A tryptophan on one strand of the target offers a binder both a broad aromatic ring to lie against and a backbone to pair with. The target is a bacteriocin of the lactococcin 972 family from Catellatospora, and the binder is an 82-residue minibinder. All structures and binding changes here are computed predictions, not measurements.

Target sequence: MEKKSFFARAGLALLAGGILAAGSVSAASAAGEYRTWPNGGGYVAVSGYGSQVNGNGQWRPYDTGSGPRSYLDANVWYTNADDHKKYAHFWTQFNTYGAWNSYDDAETGHSSTTSASWLYANTGLNLTASNQFRAEARVCLDVPYRTDPCSGWAYSASSYWS

Starting binder: QRYRLPPAMIVAAMNMAFAAGNGALFVRPAGIDPEDEDGGVFEIDEDMDPEDMEVEYNPATASPEFAEQFARFMRKLEEASQ

The predicted pose of the binder on its target:
Amino acid sequence: MEKKSFFARAGLALLAGGILAAGSVSAASAAGEYRTWPNGGGYVAVSGYGSQVNGNGQWRPYDTGSGPRSYLDANVWYTNADDHKKYAHFWTQFNTYGAWNSYDDAETGHSSTTSASWLYANTGLNLTASNQFRAEARVCLDVPYRTDPCSGWAYSASSYWS
Amino acid sequence: QRYRLPPAMIVAAMNMAFAAGNGALFVRPAGIDPEDEDGGVFEIDEDMDPEDMEVEYNPATASPEFAEQFARFMRKLEEASQ
């Protein structure tokens, strides 16, 4: 139950002055702002095996002192519910010389709840290659013993690490 | 911004966000830090204690329309809790 971190430290530990890095190592707040996923709003969707799921959310790069991370918050909801779980899947992408490249990916937890739920995931962030990042994310249905149906990919708005 | 709300009100707020097509509102378990996990999920249970849940609202990812709707929703809840 150690902390963290980016929730707990953002509001209070930073009130010591205008330059909050003055004497606080935990104030390594090189976090990007949250960016909308999909970029421009809306949602992605997929149907399969009697279910339809939709998804959207927010994404950002951040650093908790354990290293830089890429963080997706996803809302994934059913239009037609079935007993197949839903989840989101995303890649961190980085930009070099105007070209986007994938770095690392992760899945959120899987959920069958038709009411509100929080699906989240963390993965890697390649700070040595770039300072411009985005997520490429989709939603999927978890179908045991078969290939999971997934939506098309959608990008988040991009973020800069500074 | 985080709020403590009864489960039924959390569901109403999330449905409002879904209808607006806007990813600015999330339910979170109180006191859990996602930084140490590769991925996870939190699901609302009808039997949960409202003190174990928070709703996180991020105005930076909210559309102006949703921000107004959410502010009105929260004002009505505050009035009803008098």
């Amino acid at each position: 139950m150690e902390k963290k971190s980016f929730f707990a430290r953002a509001g209070l530990a930073l009130l010591a002055g205008g330059i909050l890095a003055a004497g606080s190592v935990s104030a390594a707040s090189a976090a990007g702002e949250y960016r909308t996923w999909p970029n421009g709003g809306g949602y992605v969707a997929v149907s399969g095996y009697g279910s339809q799921v939709n998804g959207n959310g927010q994404w950002r790069p951040y650093d908790t002192g354990s290293g830089p991370r890429s963080y997706l918050d996803a809302n994934v909801w059913y239009t037609n519910a079935d007993d197949h779980k839903k989840y989101a899947h995303f890649w961190t992408q980085f930009n070099t010389y105007g070209a986007w490249n994938s770095y690392d990916d992760a899945e959120t937890g899987h959920s069958s709840t038709t009411s509100a739920s929080w699906l989240y995931a963390n993965t890697g962030l390649n700070l040595t290659a770039s300072n411009q990042f985005r997520a490429e994310a989709r939603v999927c249905l978890d179908v045991p013993y078969r290939t999971d149906p997934c939506s098309g990919w959608a990008y988040s708005a991009s973020s800069y690490w500074s | 911004q985080r709020y403590r709300l009864p489960p039924a009100m959390i569901v109403a707020a999330m449905n409002m966000a879904f209808a607006a097509g806007n990813g600015a509102l999330f339910v979170r378990p109180a006191g859990i830090d996602p930084e140490d996990e590769d991925g996870g999920v939190f699901e609302i249970d009808e039997d949960m204690d409202p003190e174990d849940m928070e709703v996180e609202y991020n105005p930076a990812t909210a559309s102006p329309e949703f921000a107004e709707q959410f502010a009105r929703f929260m004002r009505k809840l505050e009035e009803a809790s008098q």

The tryptophan is Trp118. Binder residues Gly40, Phe42 and Ile44 form backbone hydrogen bonds with target Tyr120, Trp118 and Ala116, while binder Arg28, Pro29 and Phe42 rest against the tryptophan. Binder Phe26 covers a patch around target Gln58 and Asn75. Each design is made from the running best, initially this starting binder.

## Design 1: G31R, E35Q, E43L, E56L

Introduced together, G31R, E35Q, E43L and E56L produce a predicted loss in binding. Binder Glu35 originally lies against target Tyr62 and Thr64, and binder Glu43 makes a hydrogen bond to target Ser111 that a leucine side chain cannot. The variant has no reliable pose, and no single mutation can be blamed.

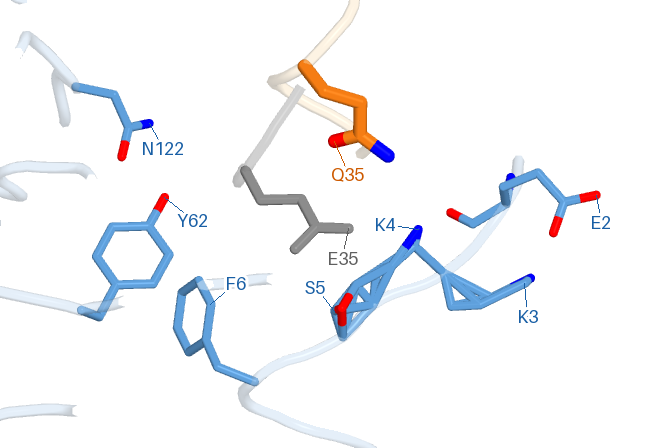
E35Q, overlaid on the earlier pose near target Tyr62 and Asn122, with the old side chain gray, the new one orange and target residues blue. Throughout, dashed lines are the polar contacts of just the one model drawn; the description keeps to bonds found in a majority of the models.

## Design 2: P29A

The result of P29A is poorer predicted binding. Pro29, in the binder's second strand, sits against target Trp118. Alanine plausibly covers less of that ring, although its placement is uncertain.

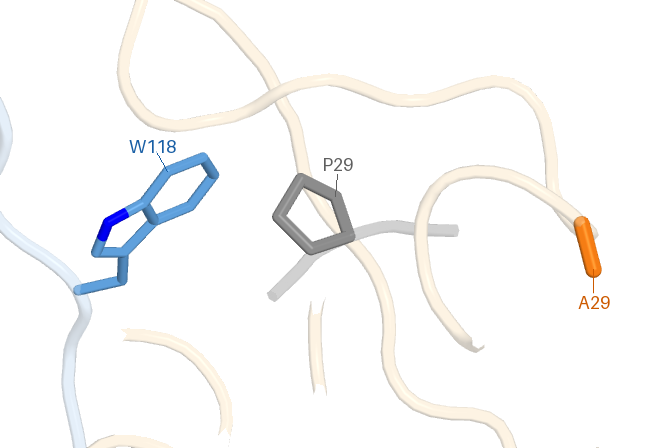
P29A, overlaid on the earlier pose beside target Trp118.

## Design 3: R28A, G31I, D33E, D36E

After R28A, G31I, D33E and D36E, the binder is expected to bind more loosely. Binder Arg28 forms a salt bridge with target Asp73, hydrogen-bonds to Tyr71 and touches Trp118, whereas the three loop positions contribute little contact. Losing arginine is the natural suspect, but it is not isolated, and no dependable pose emerges.

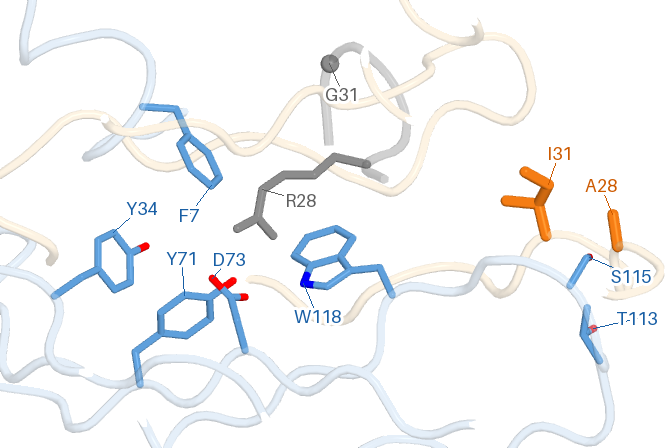
R28A and G31I, overlaid on the earlier pose near target Tyr71, Asp73 and Trp118.

## Design 4: G31Y

According to the model, G31Y probably leaves recognition of the target intact. The pose differs, yet neither glycine nor tyrosine holds a steady contact from this binder loop. The mutation is not kept.

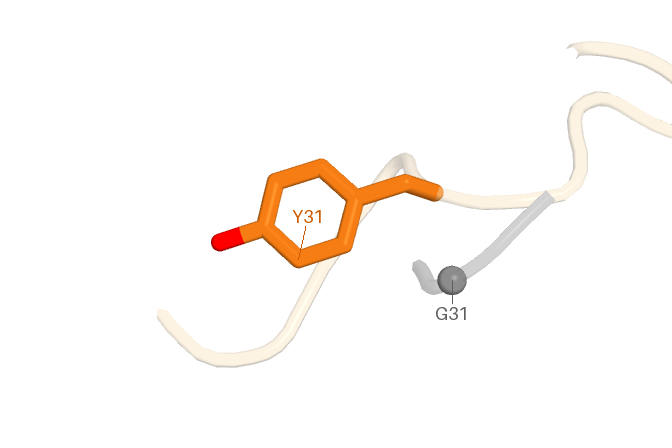
G31Y, with the old binder overlaid on the new pose and no target residue close enough to draw.

## Design 5: E43F

With E43F, predicted affinity goes down. Glu43, in the binder's third strand, hydrogen-bonds to target Ser111 and touches Thr113. A phenyl ring cannot replace that bond, which may explain why the variant has no clear placement.

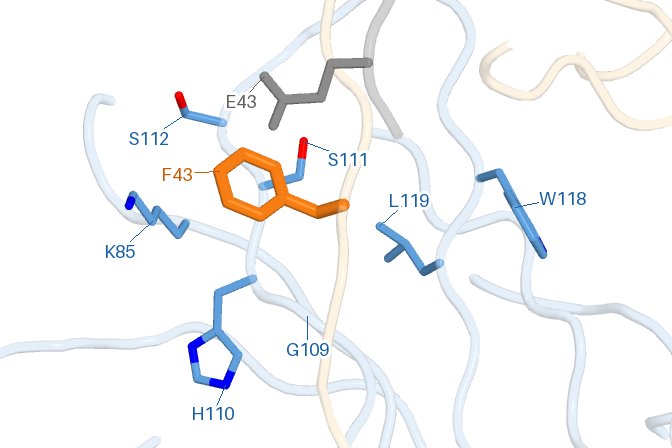
E43F, overlaid on the earlier pose near target His110, Ser111 and Ser112.

## Design 6: V11Q

In the model, V11Q makes the binder no more or less sticky. Val11, in the binder's first helix, only grazes target Ser115, and glutamine finds no lasting partner in the shifted pose. The starting binder remains the running best.

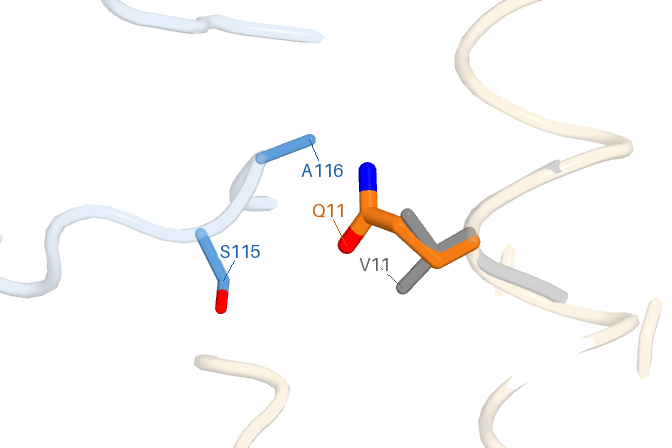
V11Q near target Ser115 and Ala116, with the old binder overlaid on the new pose.

## Design 7: I32V

Introduced into the running best, I32V produces a predicted gain in binding. The binder's loop isoleucine brushes target Phe7, while the smaller valine has no consistent contact. As the pose shifts, binder Thr61 reaches target Thr36, and binder Glu43 loses its packing against Ser111 but keeps the hydrogen bond. These contacts do not clearly explain the gain. I32V is carried forward.

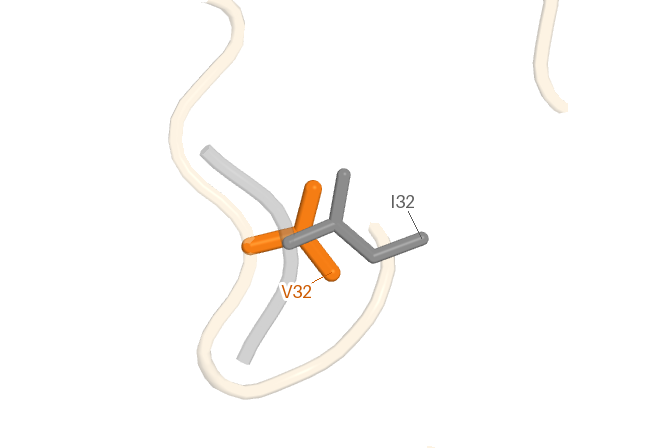
I32V, with the old binder overlaid on the new pose and no target residue close enough to draw.

## Design 8: E43Y

The result of E43Y is much poorer predicted binding, without a trustworthy pose. Tyrosine can form hydrogen bonds, but its bulky ring probably cannot reproduce glutamate's fit against target Ser111 and Thr113.

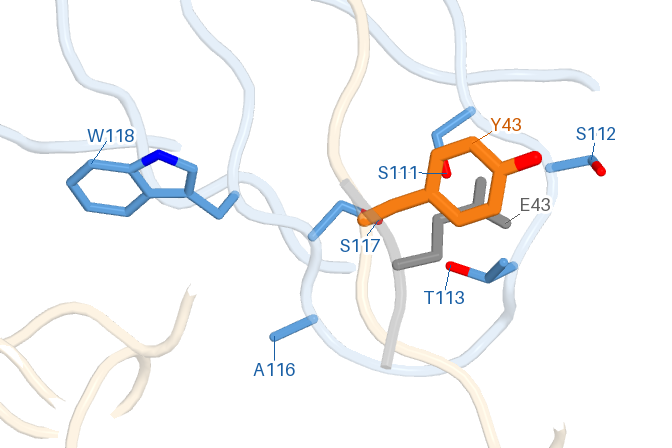
E43Y near target Ser111, Ser112 and Thr113.

## Design 9: L5I

After L5I, the binder is expected to hold less tightly. Binder Leu5, in a loop, has no regular partner. Isoleucine reaches target Leu12, but the pose shifts and binder Ile44 no longer packs against target Ala116. The new contact may come at the expense of the paired strand.

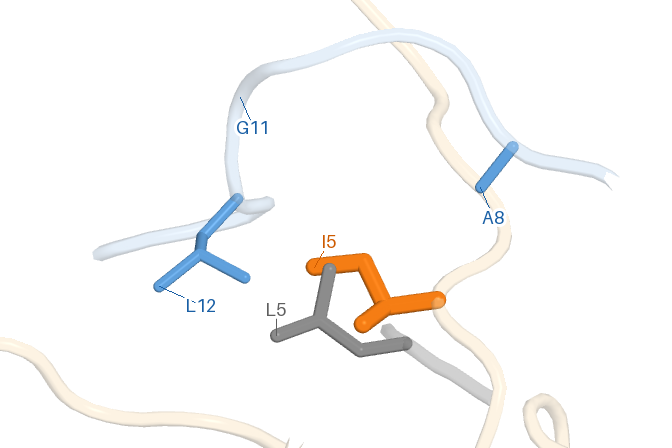
L5I near target Ala8, Gly11 and Leu12.

## Design 10: L5I, E43D

According to the model, L5I with E43D probably impairs recognition. Aspartate keeps the charge of binder Glu43 but is one methylene shorter, perhaps too short to reach target Ser111. L5I is already unfavorable alone, although only the pair leaves the pose unresolved.

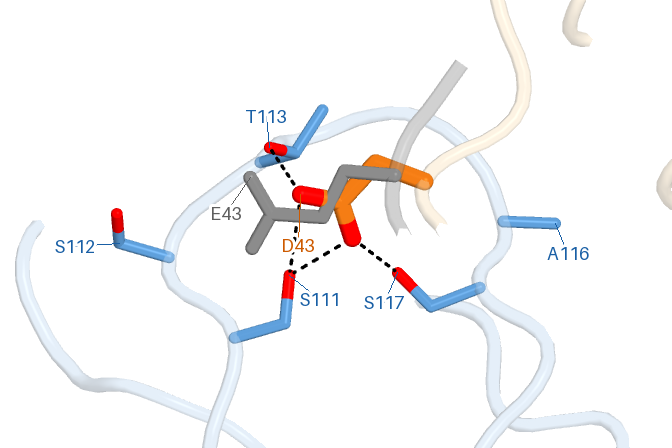
E43D near target Ser111, Ser112 and Thr113.

## Design 11: E43H

With E43H, predicted affinity falls sharply, and no reliable pose remains. Histidine is polar, yet fares badly like the other rings tried here. Target Ser111 and Thr113 appear to favor glutamate's combination of reach, flexibility and a hydrogen-bond-accepting tip.

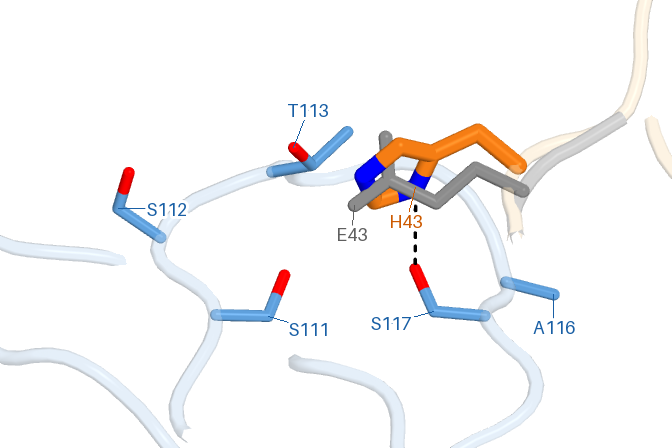
E43H near target Ser111, Thr113 and Ala116.

## Design 12: N58L, L77V

In the model, N58L and L77V make the binder less sticky. Asn58, in the binder's fourth strand, hydrogen-bonds to target Gln58, while binder Leu77, in the second helix, only skims target Phe7. Losing the amide is a plausible cause, but the pose is uncertain and neither mutation is tested alone.

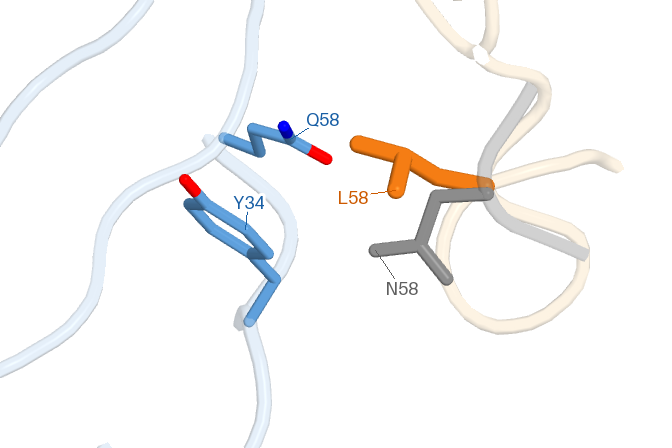
N58L, overlaid on the earlier pose near target Tyr34 and Gln58.

## Design 13: M14R, V27A, D38S, L77E

Introduced together, M14R, V27A, D38S and L77E produce a predicted loss in binding. Where binder Met14 touches target Ala116, arginine also reaches Asn75, Ser117 and Trp118. However, binder Leu25 and Phe26 lose their contacts with target Asn75, binder Arg28 leaves Trp118, and binder residue 27 trades Ala116 and Ser117 for Trp118. Disturbing the second strand may outweigh the additions.

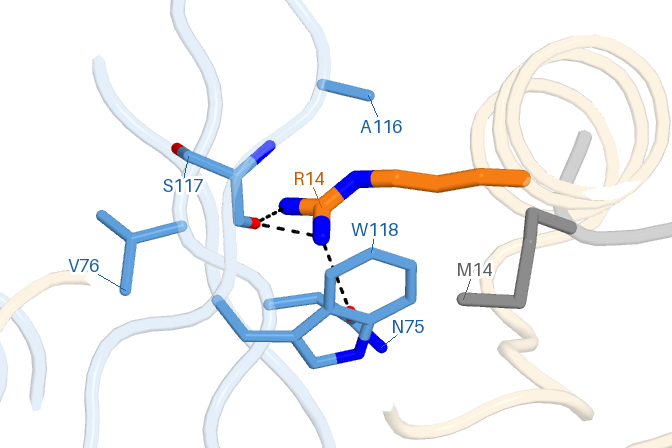
M14R near target Asn75, Ala116, Ser117 and Trp118.

## Design 14: R28K, E35D

The result of R28K with E35D is much poorer predicted binding. In the running best, binder Arg28 lies on target Trp118 and binder Glu35 on target Thr64. Both mutations conserve charge, so shape or reach presumably matters; lysine, for example, lacks arginine's flat guanidinium group. There is no dependable pose to test this idea.

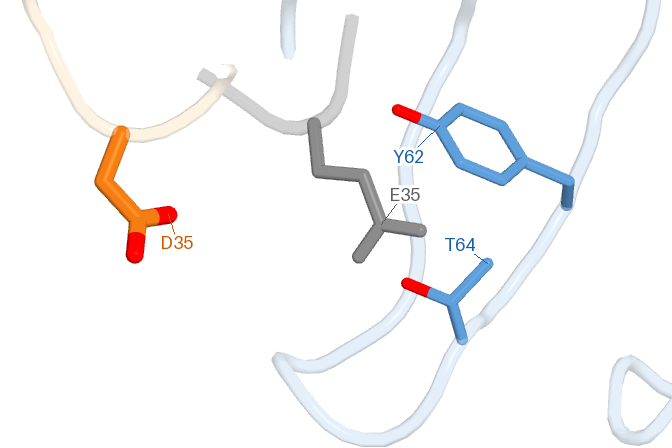
E35D, overlaid on the earlier pose near target Tyr62 and Thr64.

## Design 15: G23T, V27Q, E35L, T61H

After G23T, V27Q, E35L and T61H, the binder is expected to bind far more loosely. Binder Val27 normally meets target Ala116 and Ser117, and binder Thr61 meets target Tyr34, Arg35 and Thr36. Larger side chains could crowd either patch, but with the placement unresolved the cause stays open.

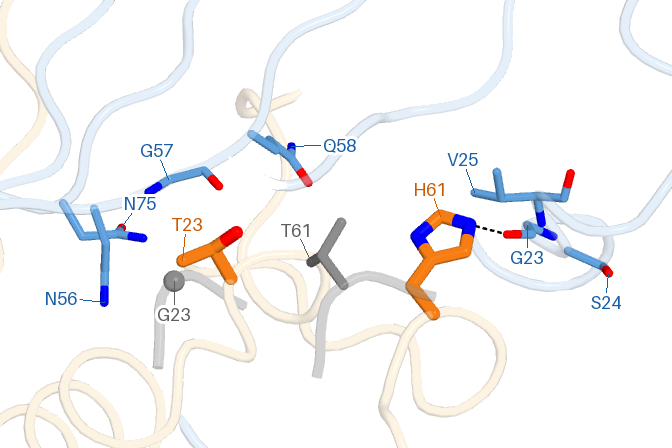
G23T and T61H, with target Asn56, Gly57, Gln58 and Asn75.

## Design 16: N22Y, E37I, E56G, S81V

According to the model, N22Y, E37I, E56G and S81V probably impair recognition severely, leaving no credible pose. The original residues make little contact, and binder Glu56 even sits near the like charge of target Asp73. The contacts do not explain the loss, though glycine might destabilize the binder's fourth strand.

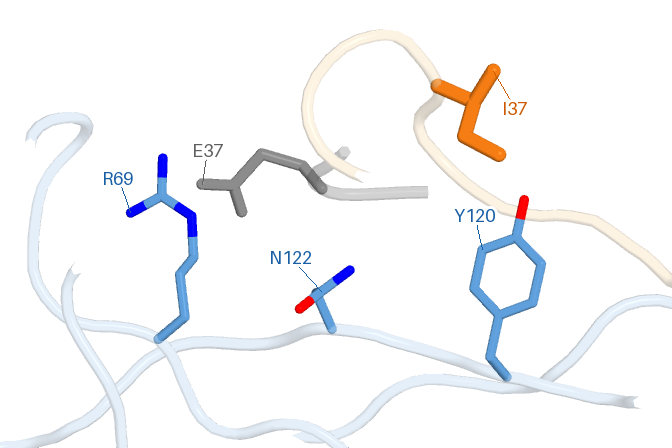
E37I, overlaid on the earlier pose near target Arg69, Tyr120 and Asn122.

## Design 17: F18H, E35D

With F18H and E35D, predicted affinity rises sharply. In the binder's first helix, His18 keeps phenylalanine's contact with target Trp77 but not Asn75. In the loop, Asp35 exchanges packing against target Thr64 for backbone hydrogen bonds to Tyr62 and Asn122. The shifted pose also separates binder Glu56 from target Asp73, perhaps easing repulsion.

Both mutations are carried forward, and neither earns sole credit. E35D also accompanies the large loss in design 14, so its partner evidently matters.

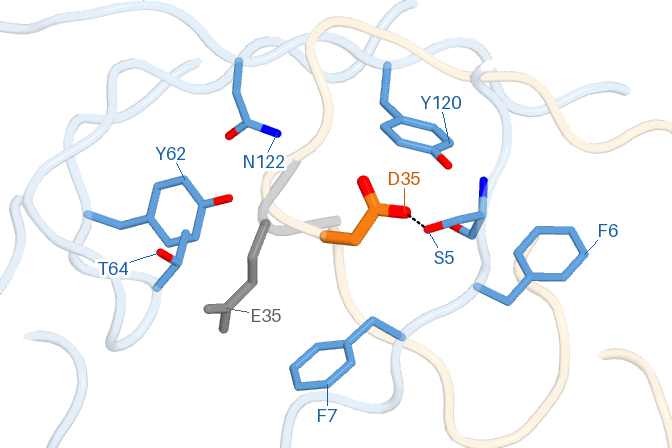
E35D near target Tyr62, Thr64, Tyr120 and Asn122.

## Design 18: D33T, P34T, D35N, P59A

In the model, D33T, P34T, D35N and P59A make the binder stickier. Binder Thr34 retains proline's contact with target Tyr71, adds Tyr62 and Thr64, and hydrogen-bonds to Arg60. Binder Asn35 moves onto target Trp118 and Tyr120, hydrogen-bonding to the latter, while unchanged Asp36 gains hydrogen bonds to target Thr64, Tyr71 and Asn122. Binder Thr33 makes only light contact, and Ala59 no steady one. The rearranged loop seems to suit these polar groups, despite some contacts lost elsewhere. All four mutations are kept.

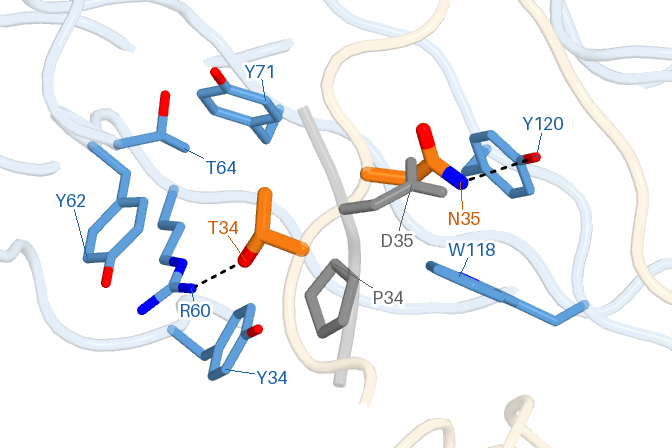
D35N and P34T near target Arg60, Tyr62, Tyr71, Trp118 and Tyr120.

## What the target wants

Design 18 is the overall best, with far better predicted binding than the start. It carries F18H, I32V, D33T, P34T, E35N and P59A.

Final binder: QRYRLPPAMIVAAMNMAHAAGNGALFVRPAGVTTNDEDGGVFEIDEDMDPEDMEVEYNAATASPEFAEQFARFMRKLEEASQ

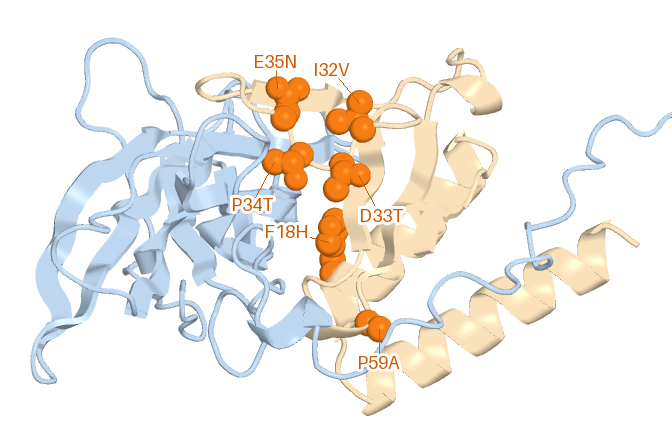
The final complex, with the target pale blue, the binder pale orange and side chains that differ from the start as orange spheres.

The predictions favor a binder whose Gly40, Phe42 and Ile44 pair with the backbone around target Trp118, while binder Arg28, Pro29, Val32 and Phe42 supply flat or nonpolar surfaces against that residue. Arg28 also pairs with target Asp73, and binder Leu25 and aromatic Phe26 hold the patch around target Asn75.

Around this core, they favor glutamate at binder position 43 for target Ser111. Less certainly, because the evidence comes from combined mutations, they favor histidine at 18 against target Trp77, an amide at 58 for target Gln58, compact side chains at 27 and 61, and short polar ones at 34 to 36.

The changes to avoid are rings at binder position 43, alanine at 29, and combinations that replace Arg28. Neither conserving charge nor adding contacts ensures better predicted binding, especially when the binder's strands lose contacts they already have.